# Reading a minibinder's interface with a LysM protein

Our starting design is a helical minibinder of 91 residues, set against a LysM peptidoglycan-binding domain-containing protein from Pseudonocardia.

Target: MMSAGAVVGLGSVAEAAGGATARSAVPAATAEVTVRTGDTMWDVARRSAPGVDVSAVVERIVADNGLSTVSLRPGQILRVPAG

Starting design: SPEEERDLREIREALGILAPELAREISRDFTNAFNEGLREGMSGEEVHKIFLKIYKKHEERILSSSPNPARDRIALLKIFLLYMRLWVRQQ

Predicted structure:
Amino acid sequence: MMSAGAVVGLGSVAEAAGGATARSAVPAATAEVTVRTGDTMWDVARRSAPGVDVSAVVERIVADNGLSTVSLRPGQILRVPAG
Amino acid sequence: SPEEERDLREIREALGILAPELAREISRDFTNAFNEGLREGMSGEEVHKIFLKIYKKHEERILSSSPNPARDRIALLKIFLLYMRLWVRQQ
Repeated sequence: MMSAGAVVGLGSVAEAAGGATARSAVPAATAEVTVRTGDTMWDVARRSAPGVDVSAVVERIVADNGLSTVSLRPGQILRVPAG
Repeated sequence: SPEEERDLREIREALGILAPELAREISRDFTNAFNEGLREGMSGEEVHKIFLKIYKKHEERILSSSPNPARDRIALLKIFLLYMRLWVRQQ
């Protein structure tokens, strides 16, 4: 199903589940947040893990929530890295 | 770099899943935005907003007219994520 090196959750590698700080410094801990009106995935990612590589945080959010899109709806609940 | 070459290879593979006309349009849009971002010295935030507009345009078209929306959406999502990753590597 997943192709290429980004196969687990579209960019989640096996290590992401067990070692976020070792590879991308994405926090392992998570929290649930509610998407606000006007939020993009960039906004959510930057807010959830400030100072961390946003592309890595977005990939992590996509994987953890099993998303098939990065288009968000207001009120959508996402599990995001907490840091 | 090896990481950049891998990302470009993965982009090509994801484009290969799509019908040729759609693949060309998606590739053109993302590449043009990427190159403009470099030329103009855009911030990561600015470039990602442009990438998201391109993503939403093609997602809408896929949902409204693609014969295989599930497959095409997966490919589009991969392409979006890979262009974001590639941009970060160039910084």

The binder's helix 3 lies across target Trp42 and Thr40 and reaches the loop at Thr69 to Ser71. Helix 4 meets the same loop and the target helix bearing Ser55, Glu59 and Val62.

Every structure here is computed, and every shift in binding is a model's judgment of the interface rather than a measurement. Each trial alters the parent sequence, our best design so far, and only improvements are kept.

## Trial 1

Q: Binder Gly44 grazes target Trp42, and binder Leu77 rests on target Ser68 and Val70. Should we consider G44I with L77V a downgrade?

A: Yes, a large predicted downgrade. The model cannot place this variant reliably, leaving no contacts to interpret.

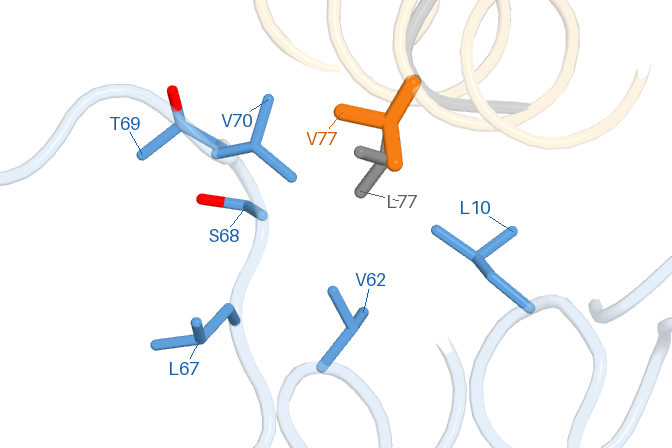
L77V on the parent's pose, with the old side chain gray, the new one orange, and target residues, including Ser68 and Val70, blue. Each close-up shows one of several predicted models, with close polar atoms joined by dashes; only those that persist from model to model count as bonds in the text.

## Trial 2

Q: Binder Leu52 and Phe80 touch target Thr40 and Val70, respectively. How would binding shift with L52Y and F80L?

A: It is predicted to weaken sharply. Both new residues touch target Val70, but the binder moves and its Glu45 leaves target Trp42. The fit may depend on side-chain shape at either position.

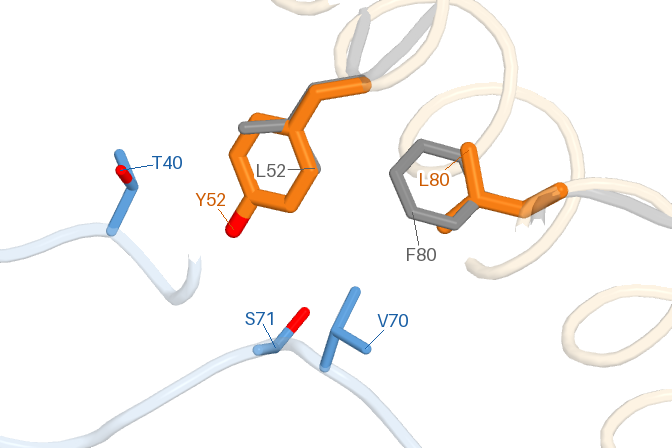
L52Y and F80L beside target Thr40, Val70 and Ser71.

## Trial 3

Q: Binder His48, in helix 3, lies against target Trp42. Does H48Y make a stronger binder?

A: Yes, stronger in the prediction, and H48Y joins the parent sequence. Tyr48 keeps the same partner as the pose adjusts; its larger ring plausibly covers the tryptophan better.

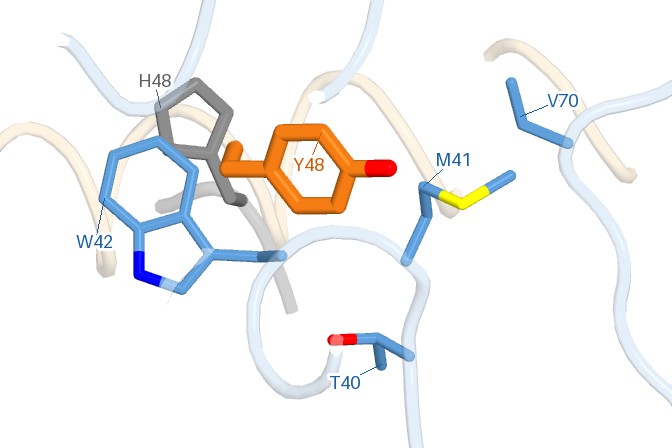
H48Y beside target Thr40, Met41 and Trp42.

## Trial 4

Q: Binder Gly44 skims target Trp42, while binder Glu59 hydrogen-bonds to target Thr69 and Ser71. Is G44F with E59D a downgrade?

A: Yes, a steep computed drop. Phe44 meets target Trp42, but Asp59 has no lasting partner, and binder Tyr55 loses its hydrogen bond to target Val70's backbone. Aspartate may be too short, or the added ring may displace helix 3.

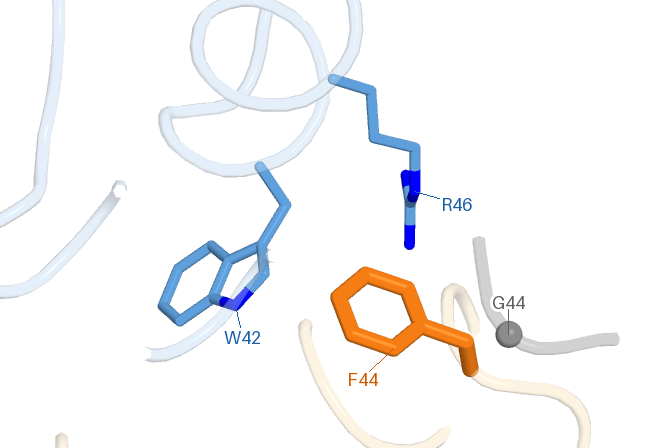
G44F beside target Trp42 and Arg46.

## Trial 5

Q: Binder Lys56 brushes target Ser71, and binder Arg73 brushes target Ser68 and Thr69. What would K56I with R73Q do to binding?

A: The model expects it to weaken. The pose moves, but both contacts stay marginal and do not explain the loss.

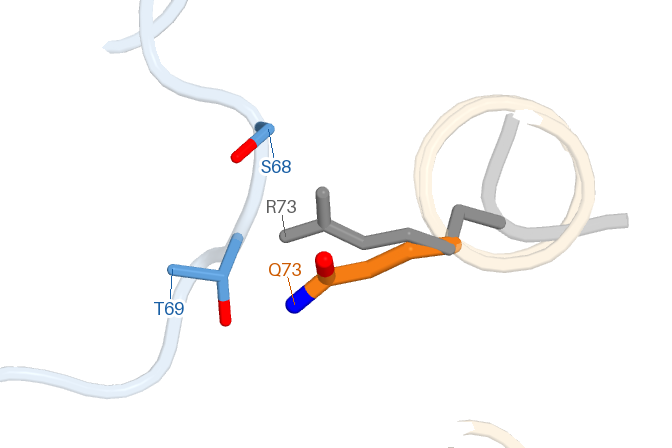
R73Q beside target Ser68 and Thr69.

## Trial 6

Q: Binder Tyr48 leans on target Trp42, while binder Leu82 has no regular partner. Is binding stronger with Y48V and L82A?

A: No, it is predicted to be weaker. Val48 still reaches target Trp42, and binder Lys49 gains a salt bridge to target Asp43, but binder Leu81 leaves target Val62. Losing the aromatic ring is the likelier cause.

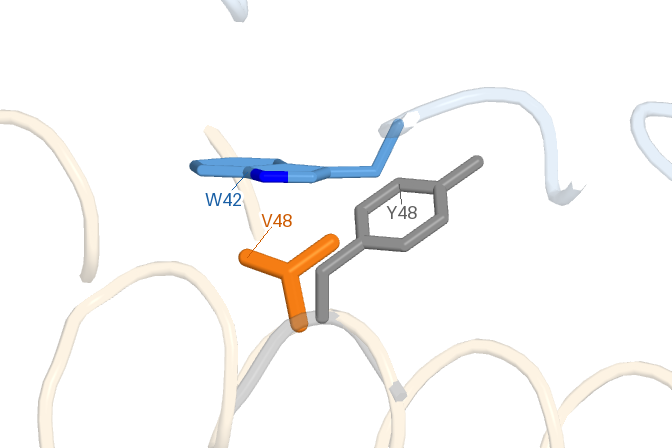
Y48V beside target Trp42.

## Trial 7

Q: Binder Glu5, in helix 1, makes no sustained target contact. Should E5R count as a downgrade?

A: No, the prediction is essentially a lateral move. Arg5 also finds no partner, probably why the charge reversal is tolerated.

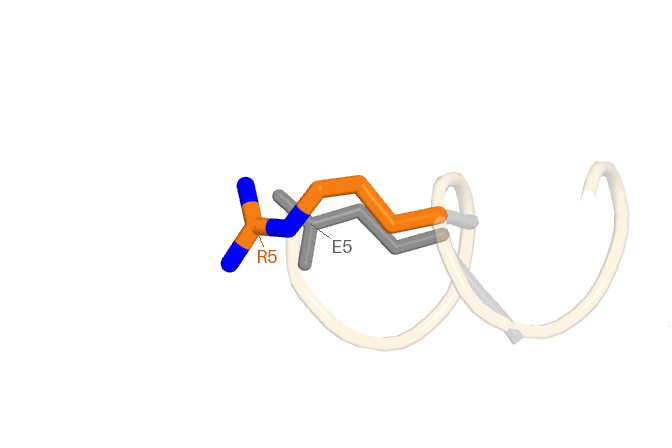
E5R, with no target residue near enough to draw.

## Trial 8

Q: Binder Phe80, in helix 4, presses against target Val70. How would binding respond to F80R?

A: It is expected to weaken greatly, and no dependable pose emerges. A charged side chain probably suits this nonpolar contact poorly.

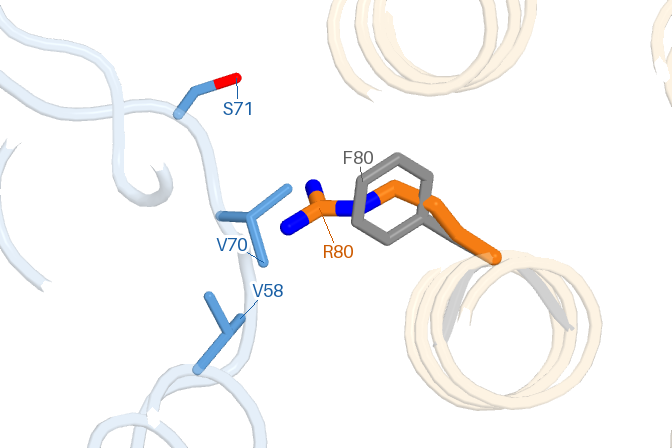
F80R on the parent's pose, near target Val58, Val70 and Ser71.

## Trial 9

Q: Binder Leu52 sits against target Thr40. Is the L52M variant a stronger binder?

A: No, far weaker as modelled. Met52 touches target Val70 instead, in a shifted pose. Leucine's branched shape seems to matter beyond its hydrophobicity.

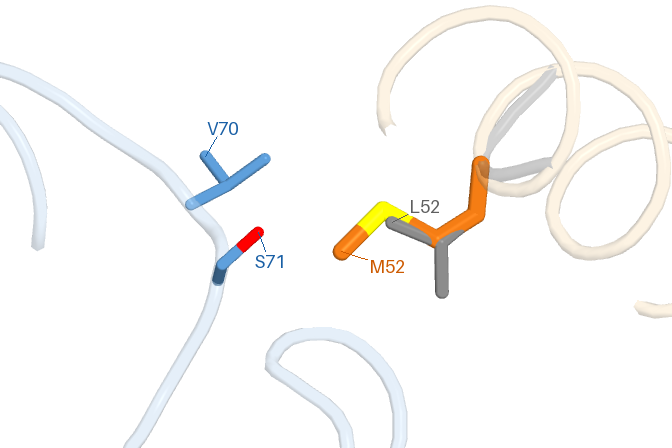
L52M beside target Val70 and Ser71.

## Trial 10

Q: Binder Arg89, late in helix 4, has no stable target partner. Would R89S be a step down?

A: No, predicted binding is about level. Ser89 is likewise unengaged, suggesting this position lies outside the interface.

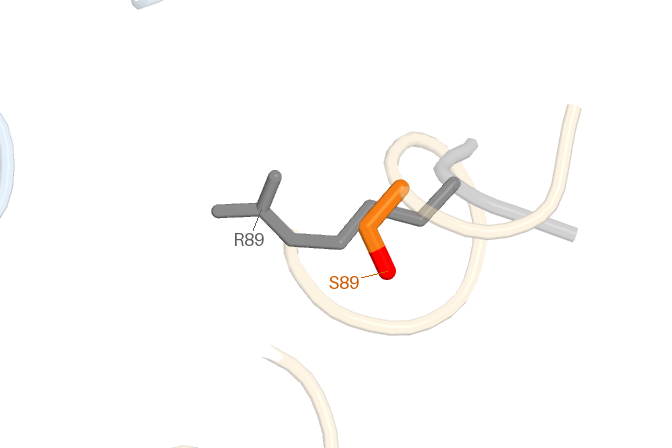
R89S, with no target residue within drawing range.

## Trial 11

Q: Binder Lys56 grazes target Ser71, and binder Leu81 nestles against target Glu59 and Val62. How would K56Q with L81T shift binding?

A: A large weakening is predicted. Gln56 hydrogen-bonds to target Ser71, but Thr81 misses target Val62, and binder Tyr55 loses its bond to the target backbone. The new hydrogen bond apparently cannot repay those losses.

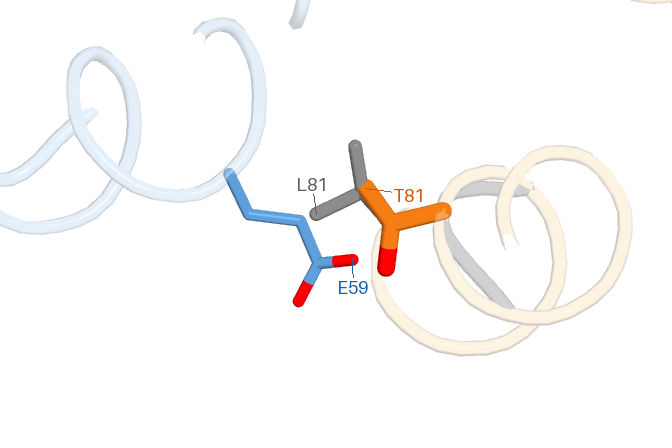
L81T beside target Glu59.

## Trial 12

Q: Binder Leu82 has no lasting target contact, while binder Arg85 forms a salt bridge with target Glu59. Do L82F and R85D strengthen binding?

A: No, computed binding is much weaker. Phe82 stays unengaged. Asp85 pairs with target Arg23 and bonds to Ser55, but lies near target Asp53 and Glu59, whose negative charges probably repel it.

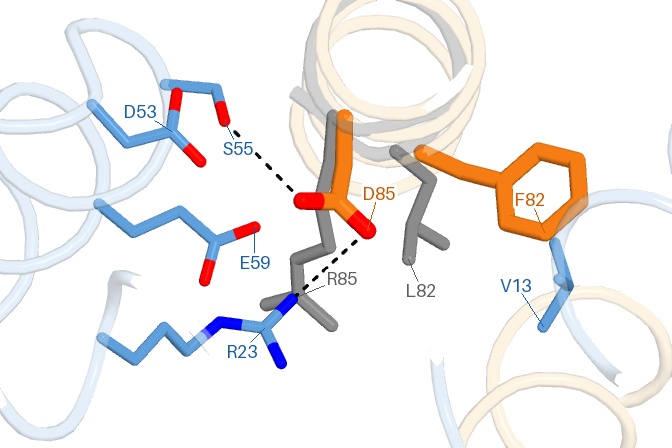
R85D and L82F with target Arg23, Asp53, Ser55 and Glu59.

## Trial 13

Q: Binder Leu81 contacts target Glu59 and Val62, and binder Met84 contacts target Trp42. Is L81N with M84F a downgrade?

A: Yes, a predicted downgrade. Phe84 adds target Val54 and Ser55, but Asn81 loses target Val62. As with threonine, a polar residue may serve position 81 poorly, though neither is tested alone.

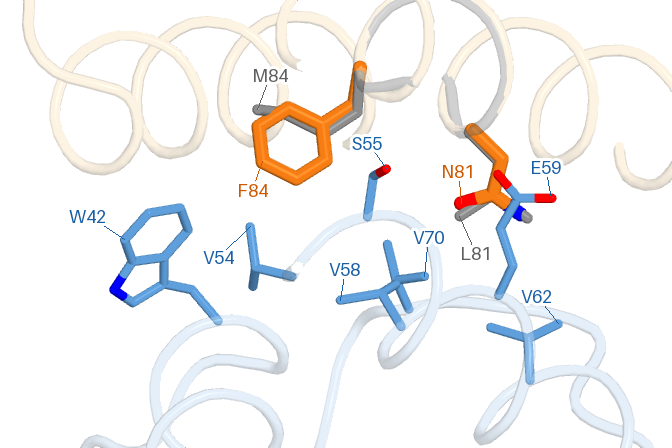
L81N and M84F with target Trp42, Val54, Ser55, Glu59 and Val62.

## Trial 14

Q: Binder Glu4, in helix 1, has no consistent target partner. How would binding move with E4A?

A: It is expected to stay about the same. Ala4 meets target Ala14, a contact perhaps too small to matter.

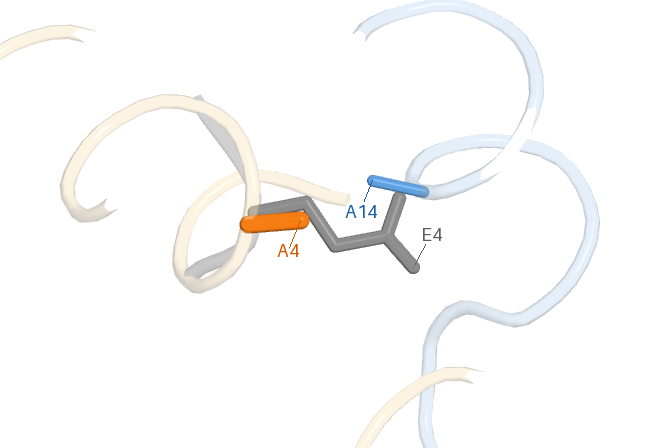
E4A beside target Ala14.

## Trial 15

Q: Binder Leu77 now rests on target Ser68 and Thr69. Does L77V alone give a stronger binder?

A: No, an equivalent one by prediction. Val77 keeps only target Thr69, which seems sufficient. This casts suspicion on G44I in trial 1, although the parent sequence differs.

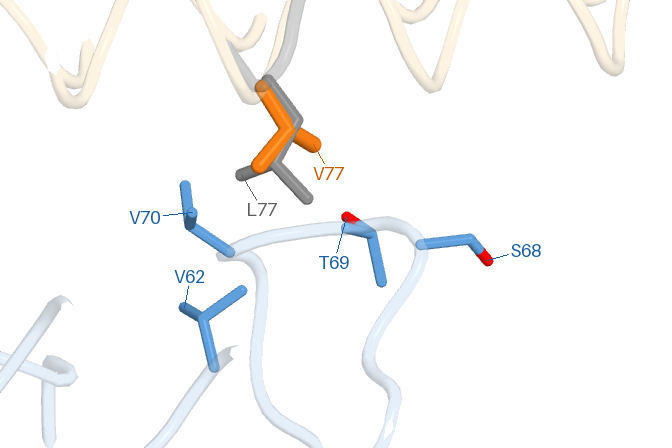
L77V beside target Ser68, Thr69 and Val70.

## Trial 16

Q: Binder Leu8 has no firm target contact, while binder Tyr55 hydrogen-bonds to target Thr69 and Val70's backbone and leans on that valine. Is L8E with Y55F a downgrade?

A: No, a predicted upgrade, and both changes are kept. Phe55 gives up the hydrogen bonds and lies against target Thr69 and Val70, while binder Glu8 and Ile11 meet target Val8. The gain could come from ring packing, helix 1's new contacts, or both.

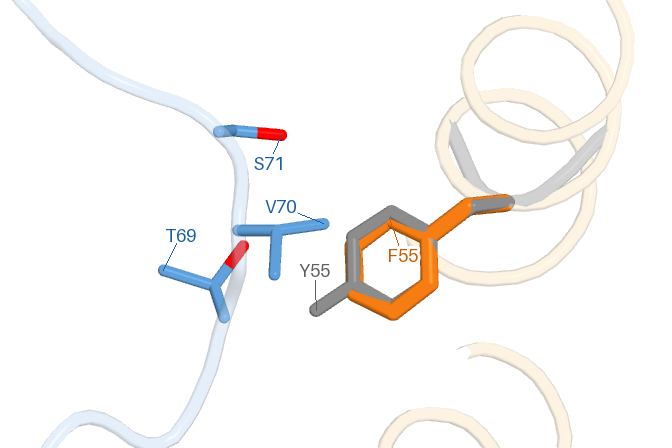
Y55F beside target Thr69, Val70 and Ser71.

## What this target wants

The best design carries L8E, H48Y and Y55F. Its interface is confidently modelled, and its predicted binding is far better than the start's.

Final design: SPEEERDEREIREALGILAPELAREISRDFTNAFNEGLREGMSGEEVYKIFLKIFKKHEERILSSSPNPARDRIALLKIFLLYMRLWVRQQ

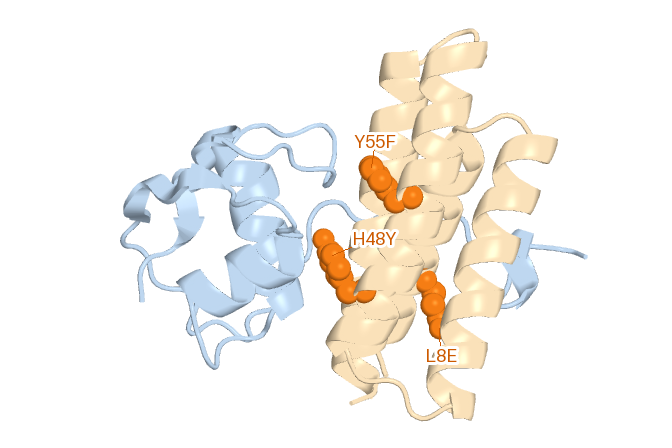
The final complex, target pale blue and binder pale orange, with side chains changed from the start as orange spheres.

On the binder's helix 3, the predictions favor tyrosine at 48 against target Trp42, leucine at 52 against target Thr40, and an aromatic ring at 55, with no hydroxyl required, against target Thr69 and Val70. On helix 4, they favor phenylalanine at 80 against target Val70.

Paired changes give less certain support to binder Glu59 bonding to target Thr69 and Ser71, binder Leu81 covering target Val62, binder Arg85 pairing with target Glu59, and binder Glu8 reaching target Val8.

The predictions argue against arginine at binder position 80 and methionine at 52 and, more tentatively, against bulk at 44, a shorter acid at 59, small polar residues at 81 and negative charge at 85.